# Design review: a minibinder against a DUF600 family protein

The target was a DUF600 family protein from Hymenobacteraceae, or possibly one domain of it.

Target sequence: MSPKVKGDIEKLIGYSIDFAETLLLGSGEYYPFGSKISSSGELTPLSYFDEEEFPESQKIINGLTSVFEDALNKKEVRAYCIAYDVRVKNEKYDAATDALLLSIKHEDVEGRLTYYYPYELGNNKKLEFLEPWGEHEN

Starting binder sequence: QLSEEEEERIEREVDEEMEKIEEEFEKKKDEKTAVILEFPPGKDGDDPGIRFKLLPSDSSLDLRVMLRRIRWAIAQFLVWMRLRR

Backbone model:
């Protein structure tokens, strides 16, 4: 992975974790959000809204995906990230665990990179991120 | 933690951005519309550089709900910007 690609991915991850932390500490939840790297390497946060009263997360994810894929095809951006909340199975516990999912595409990487940042948000405790992992989907 | 003065400043900045967005929606109130908010990095300074784009949408129109969500998102982004300093 080239230094340019690695740097772009690190910017996307860094922003997404920081912003998710702000939302979780503020309200305890968040709708999906996005970020992109321009062709010149500039990171721009981005959010999508439609006029549904109770939007499903998948609809917001689809809206972000449509906008980002169009921008990627036109070479207006070279990478993007869609961040959203999921529940994952944790081998250490019987119950599912909340996790921040980061779905990343880069123009120079074939396929999609997915990173999972499990977290705990206690009643009187600070937010704690647990051990993360990633997947590469060709 | 944000000071009371910083929180009041954020509230004013949010009001200013929402006024711009609401004006654009007055022009399109009969059209199904989605909104993209972009928060480009500003220079070191007070200008957040928030931008928005209106897109066609297949969703039903509940403008009041969408504007509340937009306002909240702008506020959270401005909080995030201040806490990074």

All structures and binding changes described here were predicted by computation, and none was measured.

## Trial 1: leucine 37 to isoleucine, aspartate 62 to threonine

Leu37, in the binder's first strand, made a backbone hydrogen bond with target Ser47 and rested on target Phe49. The binder's loop residue Asp62 only grazed target Glu51.

With isoleucine and threonine in their places, predicted binding was greatly reduced, and the starting sequence remained the best design so far. The variant could not be placed reliably on the target. Isoleucine branches closer to the backbone and may have fitted poorly beside Phe49, but either swap could have been responsible.

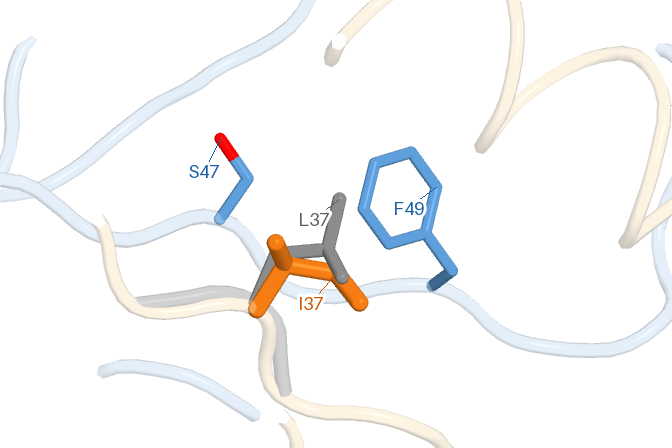
Binder leucine 37 to isoleucine, with the old side chain in gray, the new one in orange, and target Ser47 and Phe49 in blue. These views use one predicted model apiece and draw its polar contacts as dashes; the text counts only contacts that most of the models share.

## Trial 2: isoleucine 36 to aspartate, leucine 55 to glutamate

Binder Ile36 lay against target Leu46, Tyr48 and Val67, while Leu55, in the binder's second strand, brushed that same valine.

The acidic pair was predicted to destabilize the complex severely and was dropped. No dependable binding arrangement emerged. A likely cause was the cost of stripping water from charged groups at a hydrophobic patch.

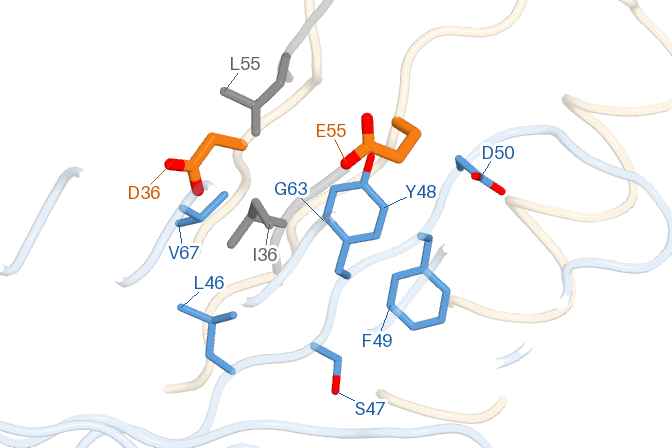
Binder isoleucine 36 to aspartate and leucine 55 to glutamate, overlaid on the earlier design's pose near target Leu46, Tyr48 and Val67.

## Trial 3: leucine 55 to glutamine, phenylalanine 77 to isoleucine

Binder Leu55 just reached target Val67. Phe77, in the binder's second helix, touched both Phe19 and Pro45 of the target.

This variant underperformed the starting design in silico and was set aside. Binder Gln55 skimmed target Tyr48 and Val67, while Ile77 kept the contact with Phe19 but not Pro45. Binder Ser59 lost its hydrogen bond to target Asp50, and binder Trp72 left target Ser27. Isoleucine's shorter reach may have contributed.

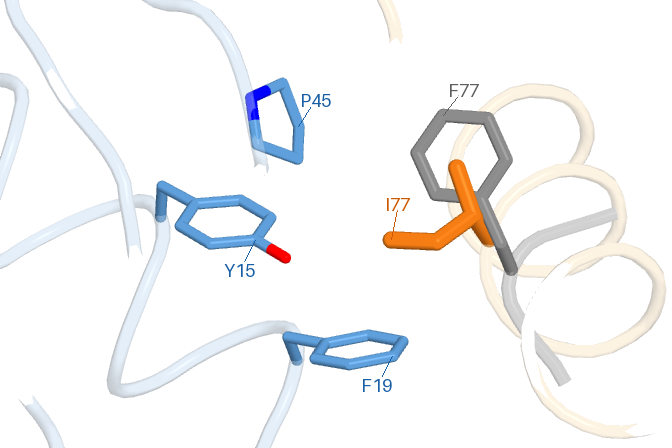
Binder phenylalanine 77 to isoleucine, beside target Tyr15, Phe19 and Pro45.

## Trial 4: isoleucine 36 to glutamine, phenylalanine 39 to isoleucine

Binder Ile36 covered the target's Leu46, Tyr48 and Val67. Just past the strand, binder Phe39 leaned on target Pro45 and shared a backbone hydrogen bond with it.

Predicted binding was far weaker, so neither swap was kept. The binder's placement became uncertain. As with aspartate, a polar side chain at position 36 probably suited the hydrophobic patch poorly, though the swap at 39 may also have mattered.

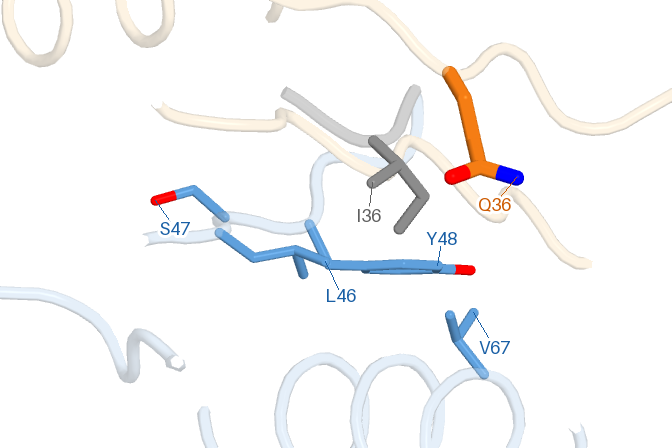
Binder isoleucine 36 to glutamine, superimposed on the earlier design's pose beside target Leu46, Tyr48 and Val67.

## Trial 5: leucine 37 to glutamate, glutamate 38 to arginine

Binder Leu37 contacted target Ser47 and Phe49. Its neighbor Glu38 formed a salt bridge with target Lys36 and lay along target Leu46.

Together the swaps were predicted to be very harmful and were discarded. Without a trustworthy structure the reason could only be inferred: arginine would face a like-charged lysine, and glutamate would bring a charge against an aromatic ring.

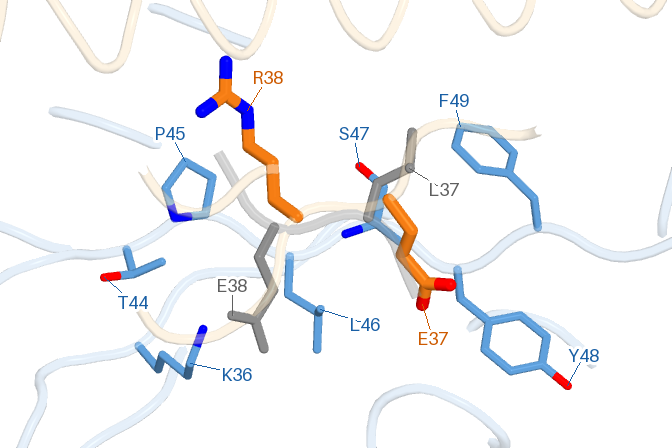
Binder leucine 37 to glutamate and glutamate 38 to arginine, with target Lys36, Leu46, Ser47 and Phe49.

## Trial 6: phenylalanine 77 to glutamate

This single swap put an acid in place of the binder ring that spanned target Phe19 and Pro45.

Predicted binding was reduced, and phenylalanine stayed. Binder Glu77 still touched both residues and also hydrogen-bonded to target Tyr15. Some contacts formed elsewhere, but binder Trp80 came away from target Thr22, and binder Ser59 lost its hydrogen bond to target Lys59. In these surroundings, the new bond may not have repaid the cost of partly burying a charge.

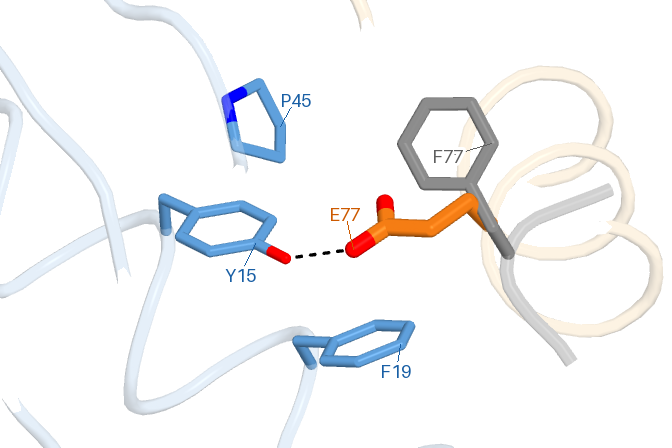
Binder phenylalanine 77 to glutamate, near target Tyr15, Phe19 and Pro45.

## Trial 7: leucine 37 to methionine, valine 65 to histidine

Binder Leu37 paired with the backbone of target Ser47 and touched target Phe49. Val65, in the binder's second helix, met target Glu53.

The variant underperformed in silico and was not carried forward. Met37 and His65 kept the same partners as the residues they replaced, so the contacts did not explain the decline.

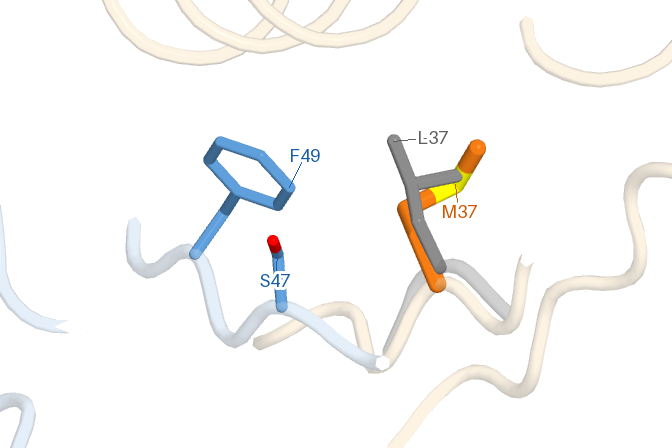
Binder leucine 37 to methionine, next to target Ser47 and Phe49.

## Trial 8: valine 35 to phenylalanine, leucine 37 to tyrosine

Binder Val35 and Leu37 made backbone hydrogen bonds with target Phe49 and Ser47, respectively, joining the two proteins strand to strand.

With aromatic residues at both positions, predicted binding was much weaker, and the pair was rejected. No well-defined complex was found. Alternate side chains on a strand point the same way, so the two large rings may have crowded each other and target Phe49.

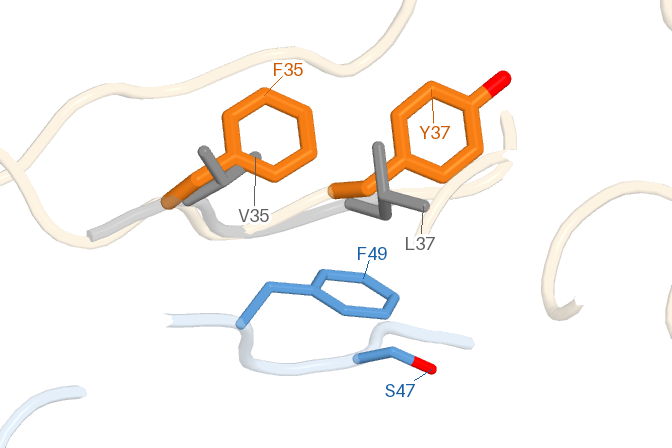
Binder valine 35 to phenylalanine and leucine 37 to tyrosine, alongside target Ser47 and Phe49.

## Trial 9: phenylalanine 39 to leucine

Binder Phe39 engaged target Pro45 through both packing and a backbone hydrogen bond.

Leucine here was predicted to be harmful, leaving the starting design in place. Leu39 preserved both interactions, and binder Gln76 and Trp80 gained contacts with target Phe19 and Pro45, respectively. However, binder Arg69 lost its hydrogen bond to the backbone of target Asp50. Aromatic rings often stack well on proline, which leucine may have been unable to imitate.

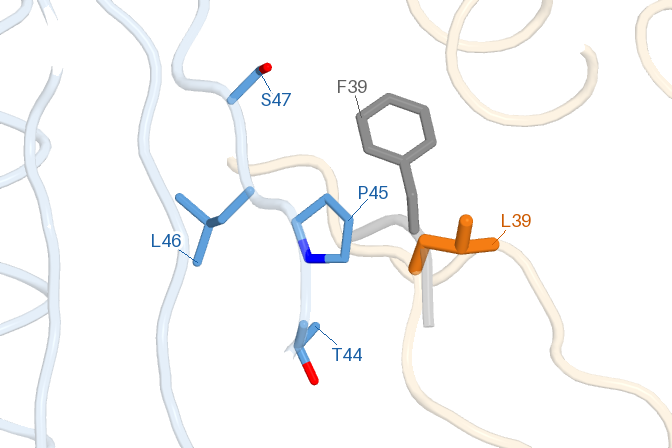
Binder phenylalanine 39 to leucine, with target Thr44, Pro45, Leu46 and Ser47.

## Trial 10: threonine 33 to valine, tryptophan 80 to asparagine

Binder Thr33 had only a glancing contact with target Glu51. Binder Trp80 spread across Tyr15, Asp18, Phe19 and Thr22 on a target helix.

Predicted binding was improved, and this became the best design so far. Binder Val33 had no lasting target contact, while Asn80 touched target Phe19 and hydrogen-bonded to target Thr22. Binder Arg84 now bonded to the backbone of target Asp18. There were apparent costs too: binder Ser59 lost its hydrogen bonds, binder Phe77 left target Phe19, and binder Arg51 neared the like charge of target Lys36. The smaller asparagine may have let Arg84 approach, but neither swap was tested alone.

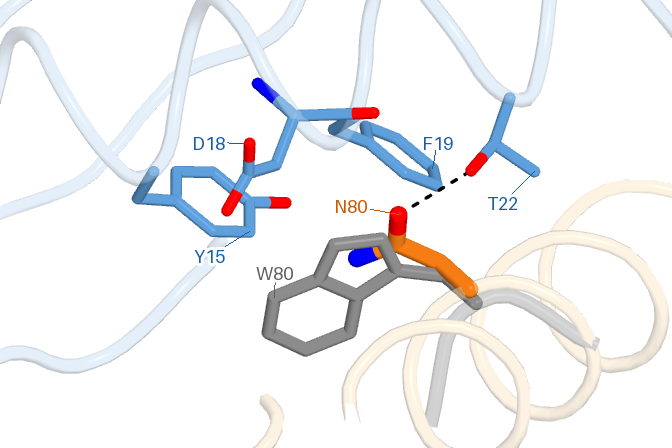
Binder tryptophan 80 to asparagine, facing target Tyr15, Asp18, Phe19 and Thr22.

## Trial 11: leucine 37 to aspartate, arginine 69 to leucine

Binder Leu37 and Arg69 both pressed on target Phe49. The arginine also touched target Pro55 and hydrogen-bonded to the backbone of target Asp50 and Glu52.

The variant underperformed the best design so far by a wide margin in silico and was dropped. Its position on the target was unresolved. Leucine's side chain cannot donate hydrogen bonds, and aspartate was probably a poor neighbor for Phe49.

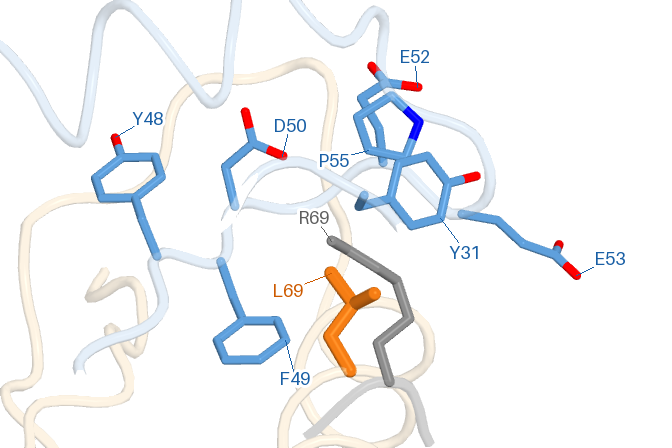
Binder arginine 69 to leucine, laid over the earlier design's pose near target Phe49, Asp50, Glu52 and Pro55.

## Trial 12: valine 35 to isoleucine, proline 40 to tyrosine

Binder Val35 bonded to target Phe49 through the backbone, and the binder's loop residue Pro40 lightly touched target Thr44.

These swaps were predicted to destabilize the complex and were not retained. Ile35 kept the backbone bond and Tyr40 sat more fully on Thr44, but binder Pro41 lost contact with target Glu42. Removing a rigid proline may have loosened the loop.

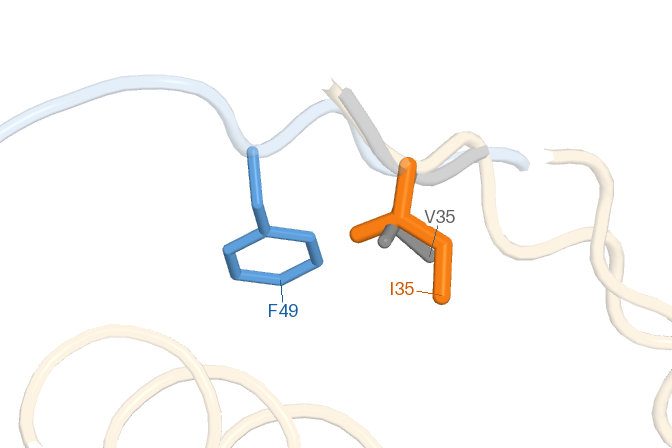
Binder valine 35 to isoleucine, opposite target Phe49.

## Trial 13: phenylalanine 77 to glutamate

The swap from trial 6 was now made in the binder carrying Val33 and Asn80, where Phe77 rested only on target Pro45.

This time predicted binding was stronger, and Glu77 joined the best design so far. It hydrogen-bonded to target Tyr15 and lay against that residue and target Phe19. Binder Arg84 gained a hydrogen bond to target Thr22, and binder Ser59 regained one to target Lys59. The same swap thus had opposite effects in two backgrounds. Perhaps replacing the bulky Trp80, one helical turn away, had left the charge better exposed to water.

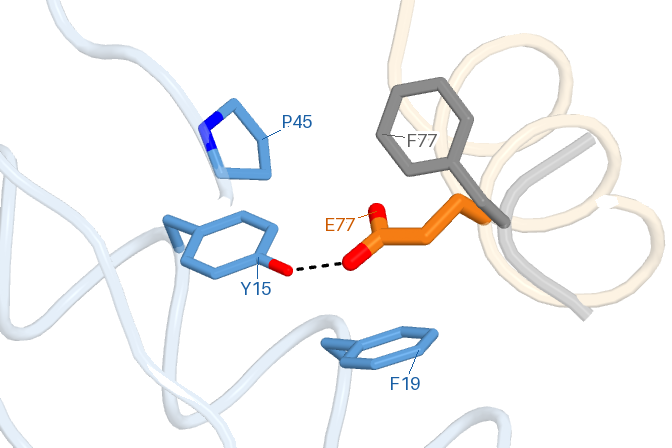
Binder phenylalanine 77 to glutamate, among target Tyr15, Phe19 and Pro45.

## Trial 14: methionine 66 to aspartate, glutamate 77 to lysine

Binder Met66 lay on Asp50 and Glu51 in the target's acidic loop, while binder Glu77 engaged target Tyr15 and Phe19.

Predicted binding was sharply reduced, and both swaps were discarded. Lys77 still hydrogen-bonded to Tyr15 and touched target Phe19 and Pro45, but Asp66 found no stable partner. Binder Arg69 lost its hydrogen bond and salt bridge to target Asp50, and binder Ser59 its bond to target Lys59. This suggested repulsion between Asp66 and the acidic loop, without ruling out harm from the lysine.

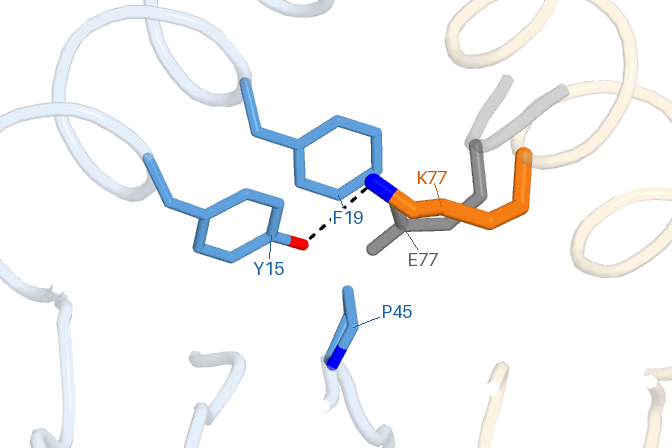
Binder glutamate 77 to lysine, shown with target Tyr15, Phe19 and Pro45.

## Trial 15: leucine 63 to arginine, glutamine 76 to tyrosine

Both positions lay in the binder's second helix. Leu63 made no consistent contact with the target, whereas Gln76 touched target Phe19 and Leu23.

The variant outperformed the best design so far in silico and replaced it. Binder Arg63 formed a salt bridge with target Glu51. Tyr76 kept the glutamine's partners and reached target Gly26, hydrogen-bonding to its backbone. Binder Asp62 also gained a backbone bond with target Glu51, and binder Met66 settled on target Phe49, although binder Arg68 lost a salt bridge to target Glu53. Both the complementary charge and the ring's longer reach plausibly helped.

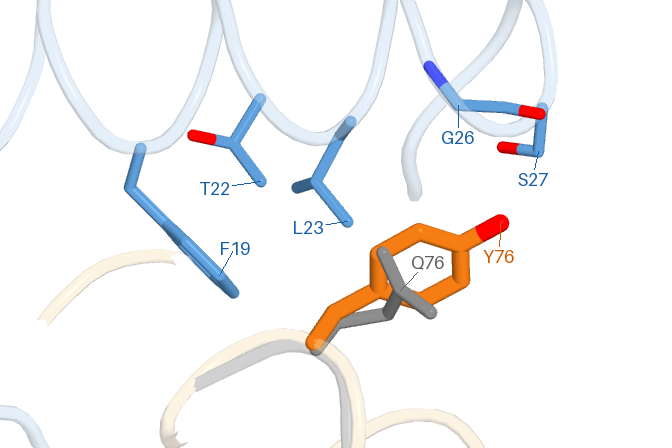
Binder glutamine 76 to tyrosine, beside target Phe19, Leu23 and Gly26.

## Trial 16: phenylalanine 39 to leucine, serine 60 to proline

Binder Phe39 still sat on target Pro45, with their backbones hydrogen-bonded. Ser60, in another binder loop, scarcely reached target Glu51.

The combination was predicted to be highly harmful and was not kept. It yielded no reliable bound structure. Leu39 alone had been unfavorable in trial 9, and proline may have compounded this by restricting the backbone near the target's acidic loop.

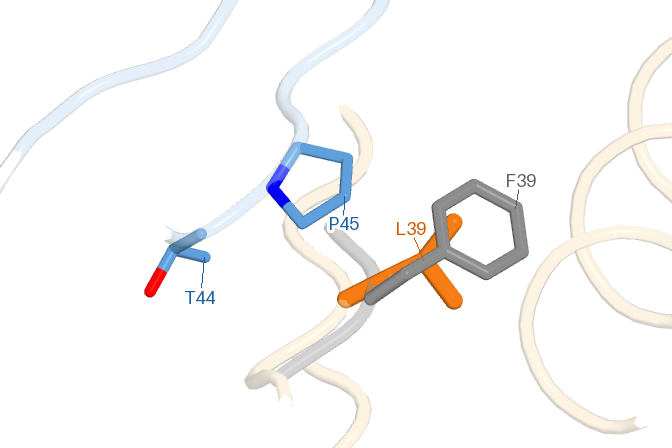
Binder phenylalanine 39 to leucine, near target Thr44 and Pro45.

## Trial 17: aspartate 62 to alanine, isoleucine 70 to valine

Binder Asp62 shared a backbone hydrogen bond with target Glu51 but sat near the like charge of target Glu53. Binder Ile70 touched target Phe49.

Predicted binding was far weaker, and the swaps were rejected. Ala62 kept the backbone bond and touched target Glu52 and Glu53, while Val70 still met Phe49. Binder Asp58 even gained a salt bridge to target Lys59, though binder Met81 left target Pro45. These contacts did not account for so large a loss. Possibly Asp62 had capped the start of the binder's second helix, or valine filled the space less snugly.

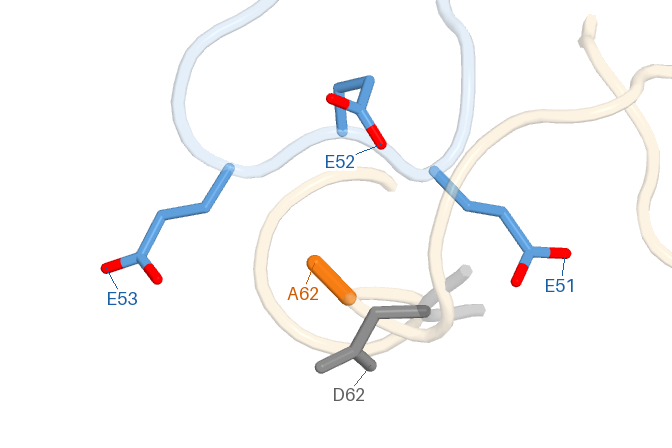
Binder aspartate 62 to alanine, with target Glu51, Glu52 and Glu53.

## The resulting design and what the target wants

The overall best design came from trial 15, with predicted binding far stronger than at the start. It carried threonine 33 to valine, leucine 63 to arginine, glutamine 76 to tyrosine, phenylalanine 77 to glutamate and tryptophan 80 to asparagine.

Final binder sequence: QLSEEEEERIEREVDEEMEKIEEEFEKKKDEKVAVILEFPPGKDGDDPGIRFKLLPSDSSLDRRVMLRRIRWAIAYELVNMRLRR

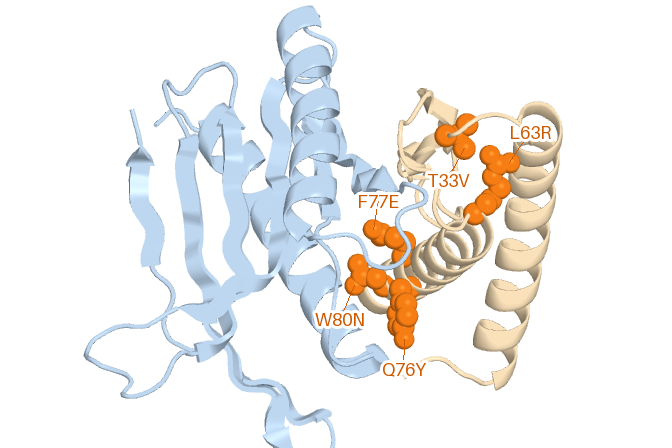
The whole final complex, with the target in pale blue, the binder in pale orange and side chains that differ from the start as orange spheres.

The predictions favored a binder strand and adjoining loop paired with the target's backbone from Pro45 to Phe49. On the binder, this meant compact Val35, hydrophobic Ile36 and Leu37, acidic Glu38 opposite target Lys36, and aromatic Phe39 on target Pro45.

Along the binder's second helix, they favored Met66, Arg69 and Ile70 enclosing target Phe49, with positive Arg63 and Arg69 facing the acidic loop. Against the target's helix, they favored hydrogen-bonding side chains: binder Tyr76, Asn80 and Arg84, plus Glu77 once Val33 and Asn80 were present.

They disfavored polar residues at binder position 36, every replacement tried at 37, aliphatic residues at 39, an acid at 66, and loss of Asp62 or Arg69. Most of these cautions rested on paired swaps, so the blame on individual residues remained tentative.